Client: What surface does this nanobody cover on its target, 3-oxoacyl-ACP reductase from Halobacteria?

Target: MAESRNHVTVDGKRAVVIGGTSGIGRAIAVGFAADGADVVASSRTESAVAETAEELQSAGAETVVQPCDVTDRESLVALRDQVVEELGGVDVLVTSQSAIARDPIASVSENDWATVLDVQLSGVHRACQVFAPAMDDGSVVTVSSMGATLAMPETGAYSAAKGGTDAYTRVAAKELGPEVRVNAIRPGFILTPQTAEAYGEGTDRRREVERKTEPGRMGQPEELVGAAIYLASDAASYTTGEVLTVDGGFSNTAFEA

Starting nanobody: EVQLVESGGGVVQPGRSLRLSCAASGFHFEFRDMHWVRQAPGKGLEWIGNIAFKSRTDYNPSLKSLVTISRDDSTNTLYLQMNSLRAEDTAIYYCARADTRRRGGVIVIYYFKSWGKGTLVTVSS

This is the structural model for those sequences.
């Protein structure tokens, strides 16, 4: 054979990135397009979807402008159908949508609790259920969090949802395989609009990240792209049900160096 | 298990019409591009056309006026209607599933993933 089928690439694949218009999701969407994929990046905000689509097109990707809301199954069905019509199928699904409510467990409202779970956990399930039938030899990449395994105050709903997402990833890998592999990326502390205030320069949280990571800094969203490409690629053919941690060593540090 | 089973072949007189069927199972038929391909005796494979999600079709330009591809997603069945048959249409007809892409309205077939065993059509007096 003149070509290796085990290259770490998404070249020629058709990817959908939910939550793909900001932060980690946008970096993954742009990184996939730069690597040769056709990419649809979606979110609730049509103008953000359109702006991101222009960026993806300038990188050479075919794409569509179609917003979605993971709390609305019919919007996910519409997105899937549009992508299948315009690109011919789906090879990779990334679920990078996010919702967070920072409140102590003692005072978080029922509504905020439910909203976080609906976006962060149920939304992952809806996306998998809606998209898996349209995927053939496909890969799903979910986005976990340090909050799935570490105690982060005031994030009870978020942490419960991310821990649930890790468990769901294992079950989905079992049930959707071998046709569809399902894995998670667990990011460390990444500079995004969502983290900018809580982890800004001079904050106690920023200093803790600097102390407990080998690079001595927050990660950049682009530093998750390689993991996403690997998990999406044919090189990951024996990887399913796995959580890949990309955190600069944070979760493995007992003591400061 | 992916299975594709063609039927409807046989001996037919020139000028007549024939409808072939392909029963599909083991995958989510509705979302997949399905293809008809034929092989005349002693010749290579000739692509007839495809049908995609929501019944979007593309045809070999040389056969476009002679064939119609359709699908019934409720029964997972692919059809090929052939009209005004000629002796040169004698071939084994296969249904196939392929990795098919669309870029700028152009269909690109990377490779065929699954094939049926074929059904023989003989056009003779």
């Amino acid at each position: 054979m003149a070509e290796s089928r085990n290259h770490v690439t998404v070249d020629g694949k058709r990817a959908v990135v939910i939550g793909g218009t900001s932060g980690i999701g946008r970096a993954i969407a742009v990184g996939f397009a730069a690597d040769g994929a056709d990419v649809v990046a979606s979110s609730r905000t049509e103008s953000a979807v359109a702006e991101t689509a222009e960026e993806l097109q300038s990188a050479g990707a075919e794409t569509v402008v179609q917003p979605c809301d993971v709390t609305d199954r019919e919007s996910l069905v519409a997105l899937r159908d549009q992508v299948v019509e315009e690109l011919g199928g789906v090879d990779v699904l990334v679920t990078s949508q996010s919702a967070i409510a920072r409140d102590p467990i003692a005072s978080v409202s029922e509504n905020d609790w439910a909203t976080v779970l609906d976006v962060q956990l149920s939304g992952v399930h809806r996306a998998c259920q809606v998209f898996a039938p349209a995927m053939d030899d496909g890969s799903v990449v979910t986005v976990s969090s340090m909050g799935a395994t570490l105690a982060m105050p005031e994030t009870g709903a978020y942490s419960a949802a991310k821990g649930g997402t890790d468990a769901y990833t294992r079950v989905a890998a079992k049930e959707l395989g071998p046709e569809v592999r399902v894995n998670a990326i667990r990011p460390g502390f990444i500079l995004t609009p969502q983290t900018a205030e809580a982890y800004g320069e001079g904050t106690d949280r920023r200093r803790e990240v600097e102390r407990k990571t080998e690079p001595g800094r927050m990660g950049q969203p682009e530093e998750l792209v390689g993991a996403a490409i690997y998990l999406a690629s044919d090189a990951a053919s024996y990887t399913t049900g796995e959580v890949l941690t990309v955190d600069g060593g944070f979760s493995n540090t007992a003591f400061e160096a | 298990e992916v299975q594709l089973v063609e039927s409807g072949g046989g001996v037919v007189q020139p000028g007549r019409s024939l409808r072939l069927s392909c029963a599909a199972s083991g995958f989510h038929f509705e979302f997949r591009d399905m293809h008809w391909v034929r092989q005349a005796p002693g010749k290579g494979l000739e692509w007839i056309g495809n049908i995609a999600f929501k019944s979007r079709t593309d045809y070999n330009p040389s056969l476009k006026s002679l064939v119609t591809i359709s699908r019934d997603d409720s029964t997972n069945t692919l059809y090929l209607q052939m009209n005004s048959l000629r002796a040169e249409d004698t071939a084994i007809y296969y249904c196939a599933r392929a990795d098919t892409r669309r870029r700028g309205g152009v269909i690109v077939i990377y490779y065929f993933k699954s094939w049926g065993k074929g059904t023989l059509v003989t056009v003779s007096s």

Consultant: A largely acidic one, including the target's helical stretch from Arg80 to Leu87, the segment from Pro133 to Asp137, and a patch around Arg14, Asp38 and Asp91. Numbering is sequential along each chain, not by an antibody scheme. All structures and outcomes here are computed, not measured.

Client: The first candidate is K54R/K113R. Binder Lys54 pairs with target Glu85, and Lys113 with target Asp136 and Asp137. Where does it stand against the start?

Consultant: Ahead in predicted binding, so it becomes the running best. Arg54 bridges both Asp81 and Glu85 on the target, while Arg113 rests on target Asp136 and pairs with Asp137. Arginine's broader charged group may suit clustered acids, though either replacement could be responsible.

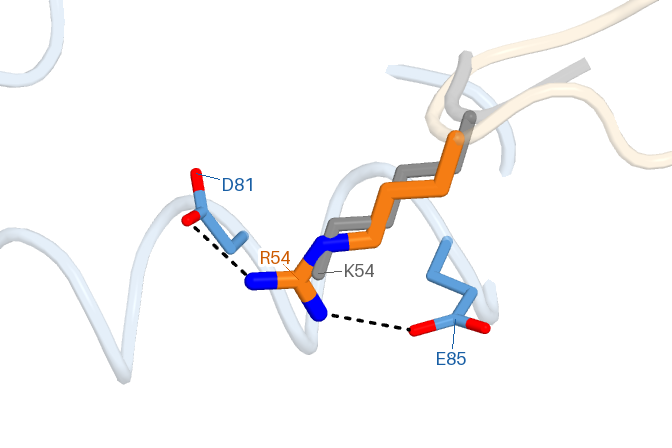
K54R beside target Asp81 and Glu85, with the old side chain gray, the new one orange and target residues blue. These views use one predicted model apiece and draw its polar contacts as dashes; the text follows the consensus of the predictions, so the two can differ.

Client: In R32N/F53L/R97N/R103L, the outgoing arginines pair with target Asp136 or Asp38, and binder Phe53 lies on target Asp81, Val84 and Glu85. Does this hurt or help?

Consultant: It hurts predicted binding badly, and no reliable pose emerges. Removing three salt bridges and an aromatic ring together is probably too much.

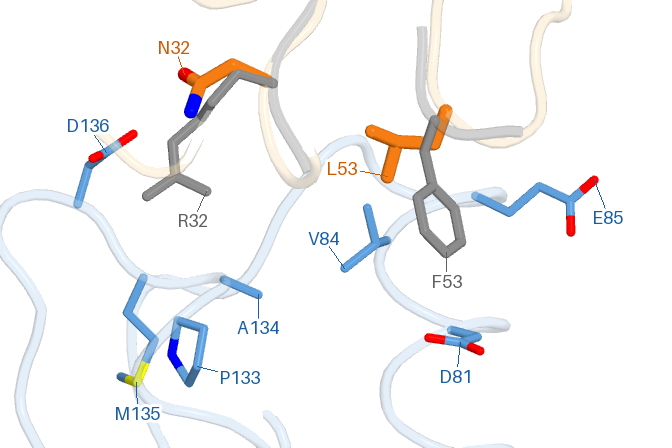
R32N and F53L laid onto the earlier pose, near target Asp81, Val84, Glu85 and Asp136.

Client: Take R32I/T100S. Binder Arg32 pairs with target Asp136 and hydrogen-bonds to the Pro133 and Met135 backbone; binder Thr100 grazes target Arg14 and Gly88. Which way does binding move?

Consultant: Sharply downward, as modelled. Ile32 merely touches target Asp136, Ser100 still grazes target Arg14, and binder Arg103 loses target Gly60 and Glu62. Isoleucine's inability to make side-chain hydrogen bonds is the likelier cause.

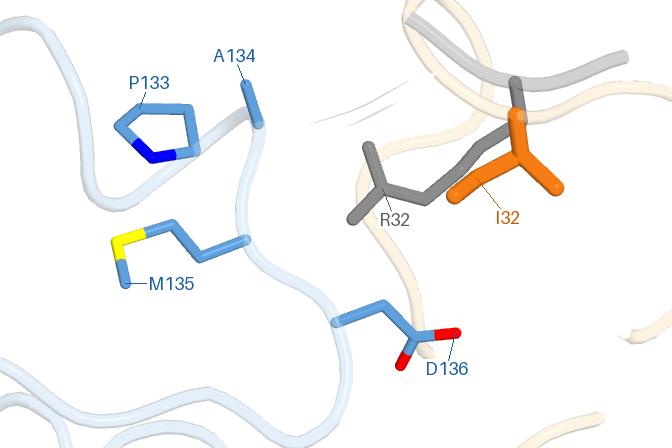
R32I beside target Pro133 through Asp136.

Client: R54K/G104R/F112L/R113K restores both lysines, replacing arginines paired with target acids. Binder Gly104 bonds through its backbone to target Glu62; binder Phe112 has no stable contact. Where does this stand?

Consultant: Far behind the running best in the prediction. The pose shifts, Lys54 keeps only target Glu85, and the other three hold nothing steadily. Binder Arg32 also loses its bonds to the target backbone, which may contribute.

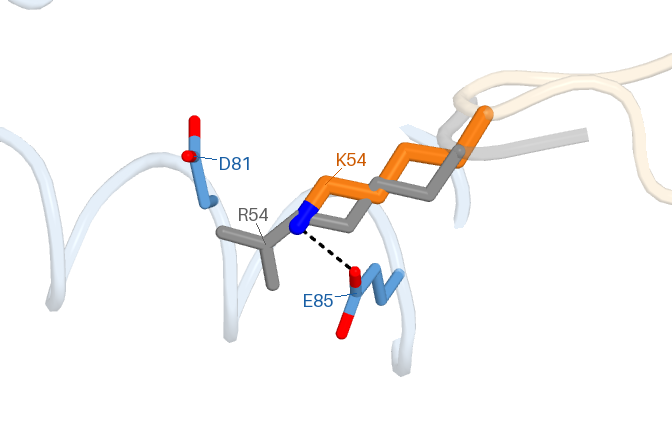
R54K beside target Asp81 and Glu85.

Client: For D99R/Y110E, binder Asp99 brushes target Arg14, and binder Tyr110 lacks a lasting contact. Say whether it hurts or helps.

Consultant: It helps predicted binding, and both replacements carry forward. Arg99 pairs with target Asp91 and bonds to the Gly12 backbone, plausibly outweighing repulsion from target Arg14. Glu110 finds no partner, so its share is unknown.

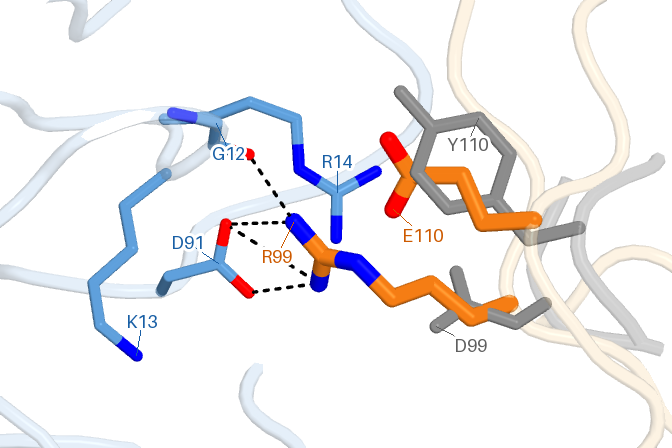
D99R and Y110E with target Gly12, Lys13, Arg14 and Asp91.

Client: Binder His28 rests on target Pro133, and binder Arg113 engages target Asp136 and Asp137. In which direction does H28Y/R113E push binding?

Consultant: Steeply downward, by the prediction. Tyr28 keeps that proline contact, but Glu113 puts negative charge beside target Asp136. Repulsion probably underlies the shifted pose, in which binder Arg32 loses its bonds to the target backbone.

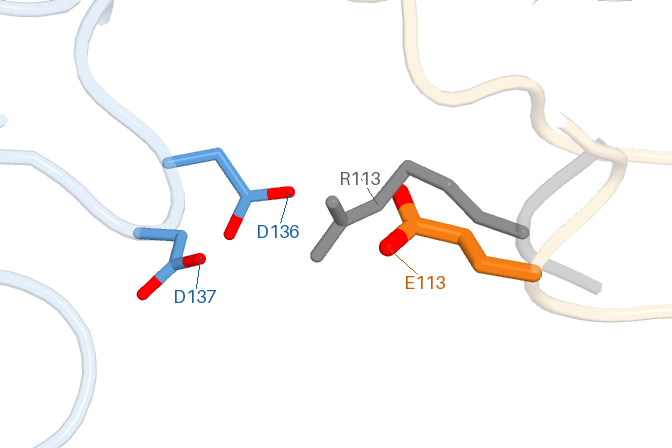
R113E beside target Asp136 and Asp137.

Client: Binder Arg56 bonds to the backbone of target Glu85; binder Arg102 lies against target Leu87, their backbones hydrogen-bonded. Where does R56T/R102W stand?

Consultant: Far behind in computed binding. Thr56 loses contact, Trp102 touches the leucine without the backbone bond, and binder Gly104 releases target Glu62. Those missing hydrogen bonds may explain the drop.

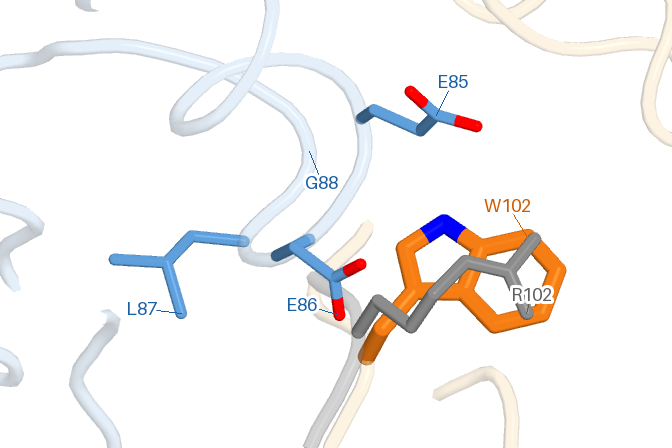
R102W beside target Glu85 through Gly88.

Client: Binder Phe31 sits against target Arg80, Pro133 and Ala134, while binder Asp33 skims target Gly88. Does F31D/D33G hurt or help?

Consultant: It is predicted to hurt greatly. Asp31 hardly reaches target Pro133, and although Gly33 gains a backbone bond to target Asp136, the pose moves and binder Arg32 loses its salt bridge. The aromatic ring probably helps seat CDR1.

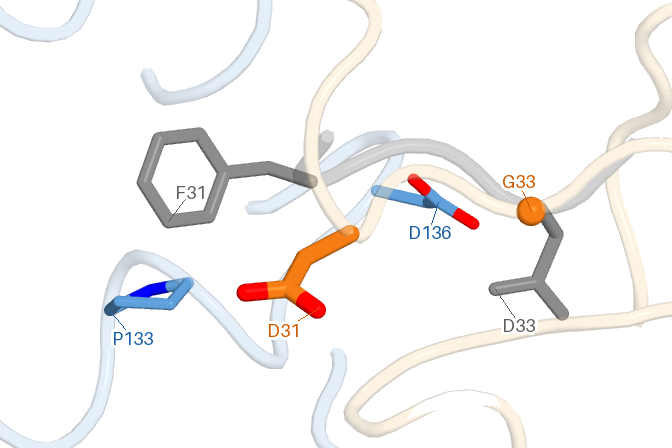
F31D and D33G near target Pro133 and Asp136, with the old binder laid onto the new pose.

Client: R54N/R56K replaces the arginine bridging target Asp81 and Glu85, and the one bonded to the Glu85 backbone. Which way does binding go?

Consultant: Far downward, as computed. Asn54 only brushes target Glu85, and Lys56 has no stable contact. Losing the double salt bridge is a likely reason.

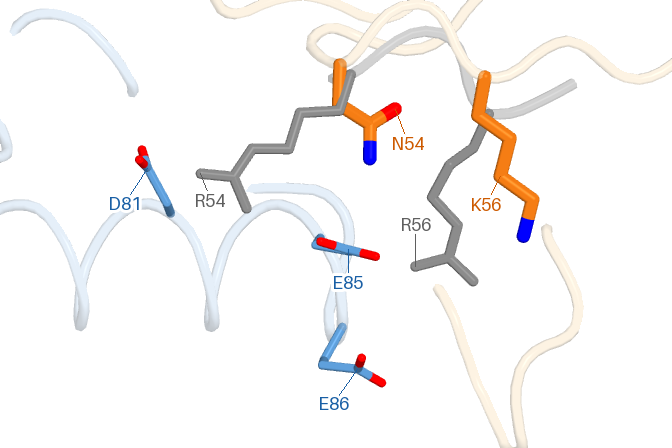
R54N and R56K near target Asp81, Glu85 and Glu86.

Client: Consider F53Y/R101Y/R102K/R113G. In order, the old residues contact the target's Asp81 helix, Gly12 and Asp38, Leu87, and Asp136 and Asp137. How does it compare with the running best?

Consultant: It is predicted to fall far behind, with no dependable pose. Removing two arginines that pair with acids may be responsible, but the four effects cannot be separated.

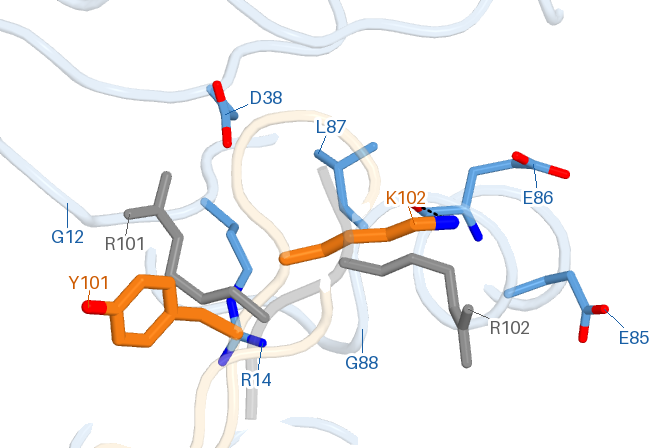
R102K and R101Y with target Gly12, Arg14, Asp38 and Leu87.

Client: R102H/R113G also changes the residues on target Leu87 and on Asp136 and Asp137. Does it hurt or help?

Consultant: It hurts modelled binding. His102 keeps the leucine contacts and adds target Glu85 and Gly88, but Gly113 holds nothing, and binder Arg32 loses its bonds to the target backbone. Binder Arg113 may therefore help keep Arg32 positioned.

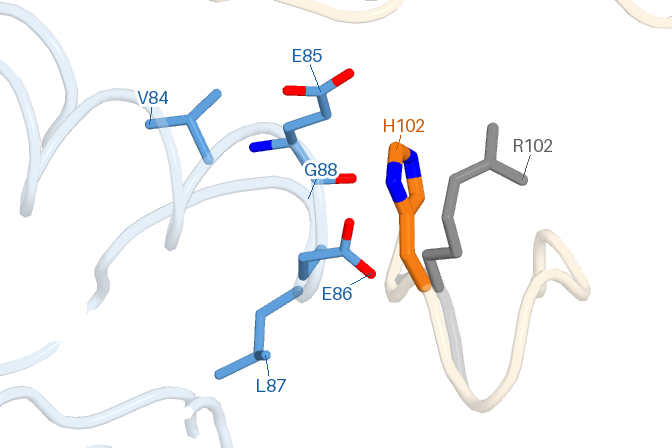
R102H beside target Val84 through Gly88.

Client: And R56G/R102K, whose old arginines contact target Glu85 and Leu87 respectively? Which direction?

Consultant: Downward, in the prediction. Lys102 preserves the leucine contacts and adds target Glu85 and Glu86. However, Gly56 loses contact and binder Arg101 drops its bond to target Gly12, perhaps outweighing those additions.

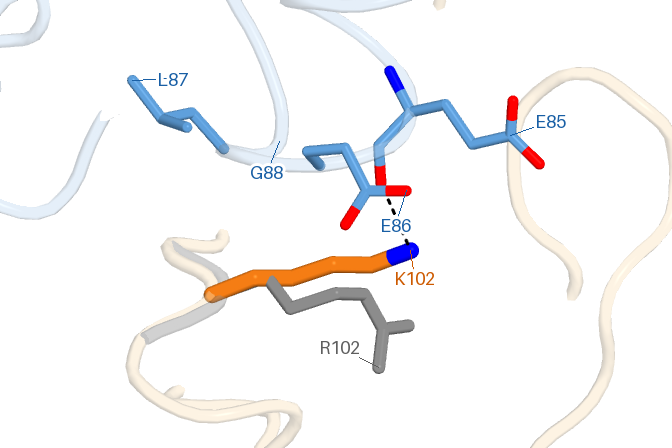
R102K beside target Glu85 through Gly88.

Client: In S55G/R102Y/V106R/I107L, only binder Arg102 starts with a steady partner, target Leu87. Where does this candidate stand?

Consultant: Ahead in predicted binding, and all four replacements join the running best. Tyr102 keeps the backbone bond and lies across target Leu87 and Gly88; the others have no lasting contact. The ring may fit well over glycine, but histidine also covers it in a losing candidate, so the contacts don't fully explain the gain.

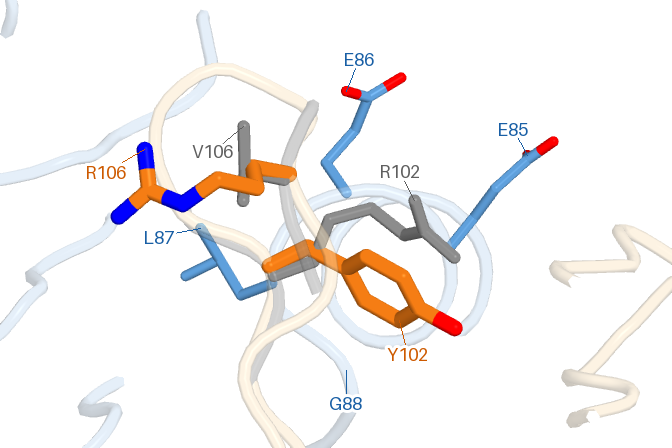
R102Y and V106R with target Glu85 through Gly88.

Client: Binder Arg54 bridges target Asp81 and Glu85, and binder Arg99 holds target Gly12 and Asp91. Say whether R54K/R99E hurts or helps.

Consultant: It hurts computed binding severely. Lys54 retains only target Asp81. Glu99 pairs with target Arg14 but faces Asp91 and Asp136, and binder Arg101 loses its contacts. The target's acids seem to matter more here than its arginine.

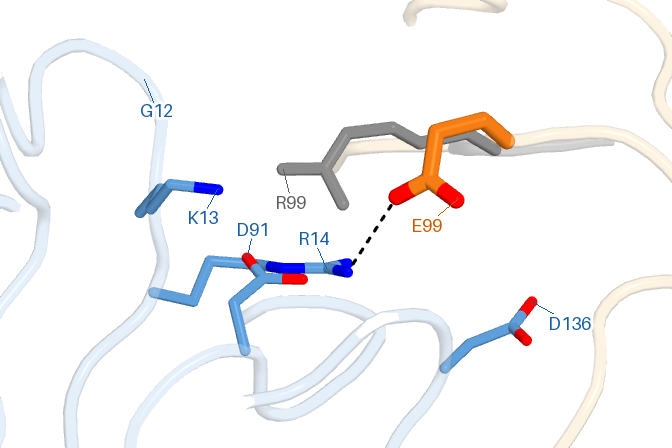
R99E near target Gly12, Arg14, Asp91 and Asp136.

Client: Binder Arg97 now only grazes target Asp136, while binder Arg101 touches target Gly12 and pairs with Asp38. Which way does R97H/R101N push binding?

Consultant: Downward, as modelled. His97 hydrogen-bonds to target Asp136 and Asn101 to target Arg14, but these apparently cannot replace the salt bridge.

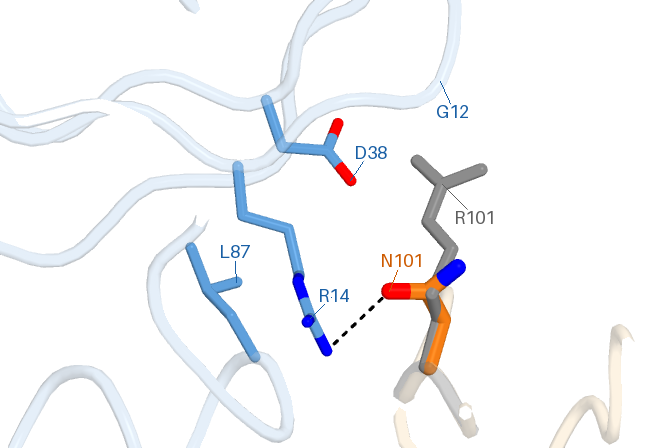
R101N near target Gly12, Arg14, Asp38 and Leu87.

Client: Binder His28 still rests on target Pro133, and binder Asp33 has no steady partner. Where does H28Y/D33S stand?

Consultant: About level in predicted binding, so the running best stays. Tyr28 keeps the proline contact and Ser33 remains unengaged. This suggests that R113E drives the drop with H28Y/R113E.

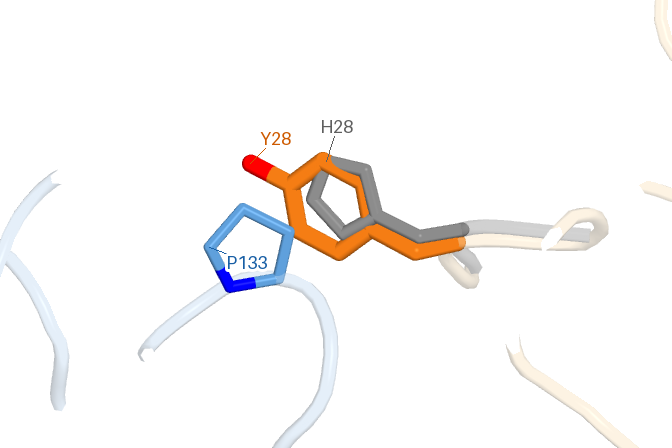
H28Y beside target Pro133.

Client: Which design is best overall?

Consultant: The one carrying K54R/S55G/D99R/R102Y/V106R/I107L/Y110E/K113R, predicted to bind far better than the start, with a confidently modelled interface.

Its sequence: EVQLVESGGGVVQPGRSLRLSCAASGFHFEFRDMHWVRQAPGKGLEWIGNIAFRGRTDYNPSLKSLVTISRDDSTNTLYLQMNSLRAEDTAIYYCARARTRYRGGRLVIEYFRSWGKGTLVTVSS

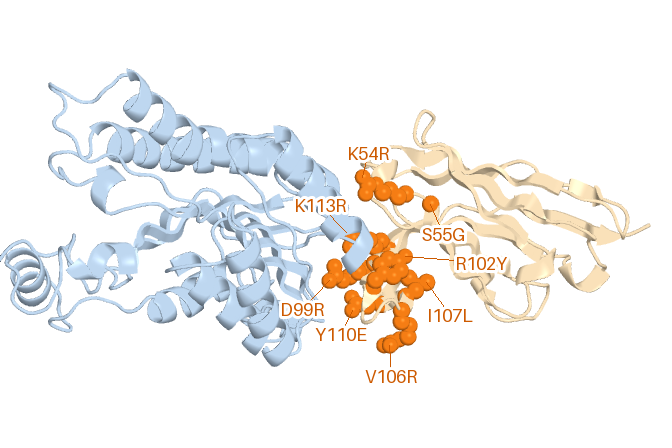
The whole final complex, with the target pale blue, the binder pale orange and side chains that differ from the start as orange spheres.

Client: So what does this target want from a binder?

Consultant: The predictions favor arginines facing its acids: binder position 32 at target Asp136 and the adjoining backbone, 54 at Asp81 and Glu85, 99 at Asp91, 101 and 103 at Asp38, and 113 at Asp137. They also favor aromatic packing, with binder Phe31 on target Pro133 and Ala134, Phe53 on the target helix, and Tyr102 on target Leu87 with its backbone bond intact. Binder position 28 accepts histidine or tyrosine.

They argue against acids at binder positions 31, 99 and 113, and against trading the interface's salt-bridging arginines for neutral residues or even lysine. Since every candidate combines replacements, each single-position preference remains an inference.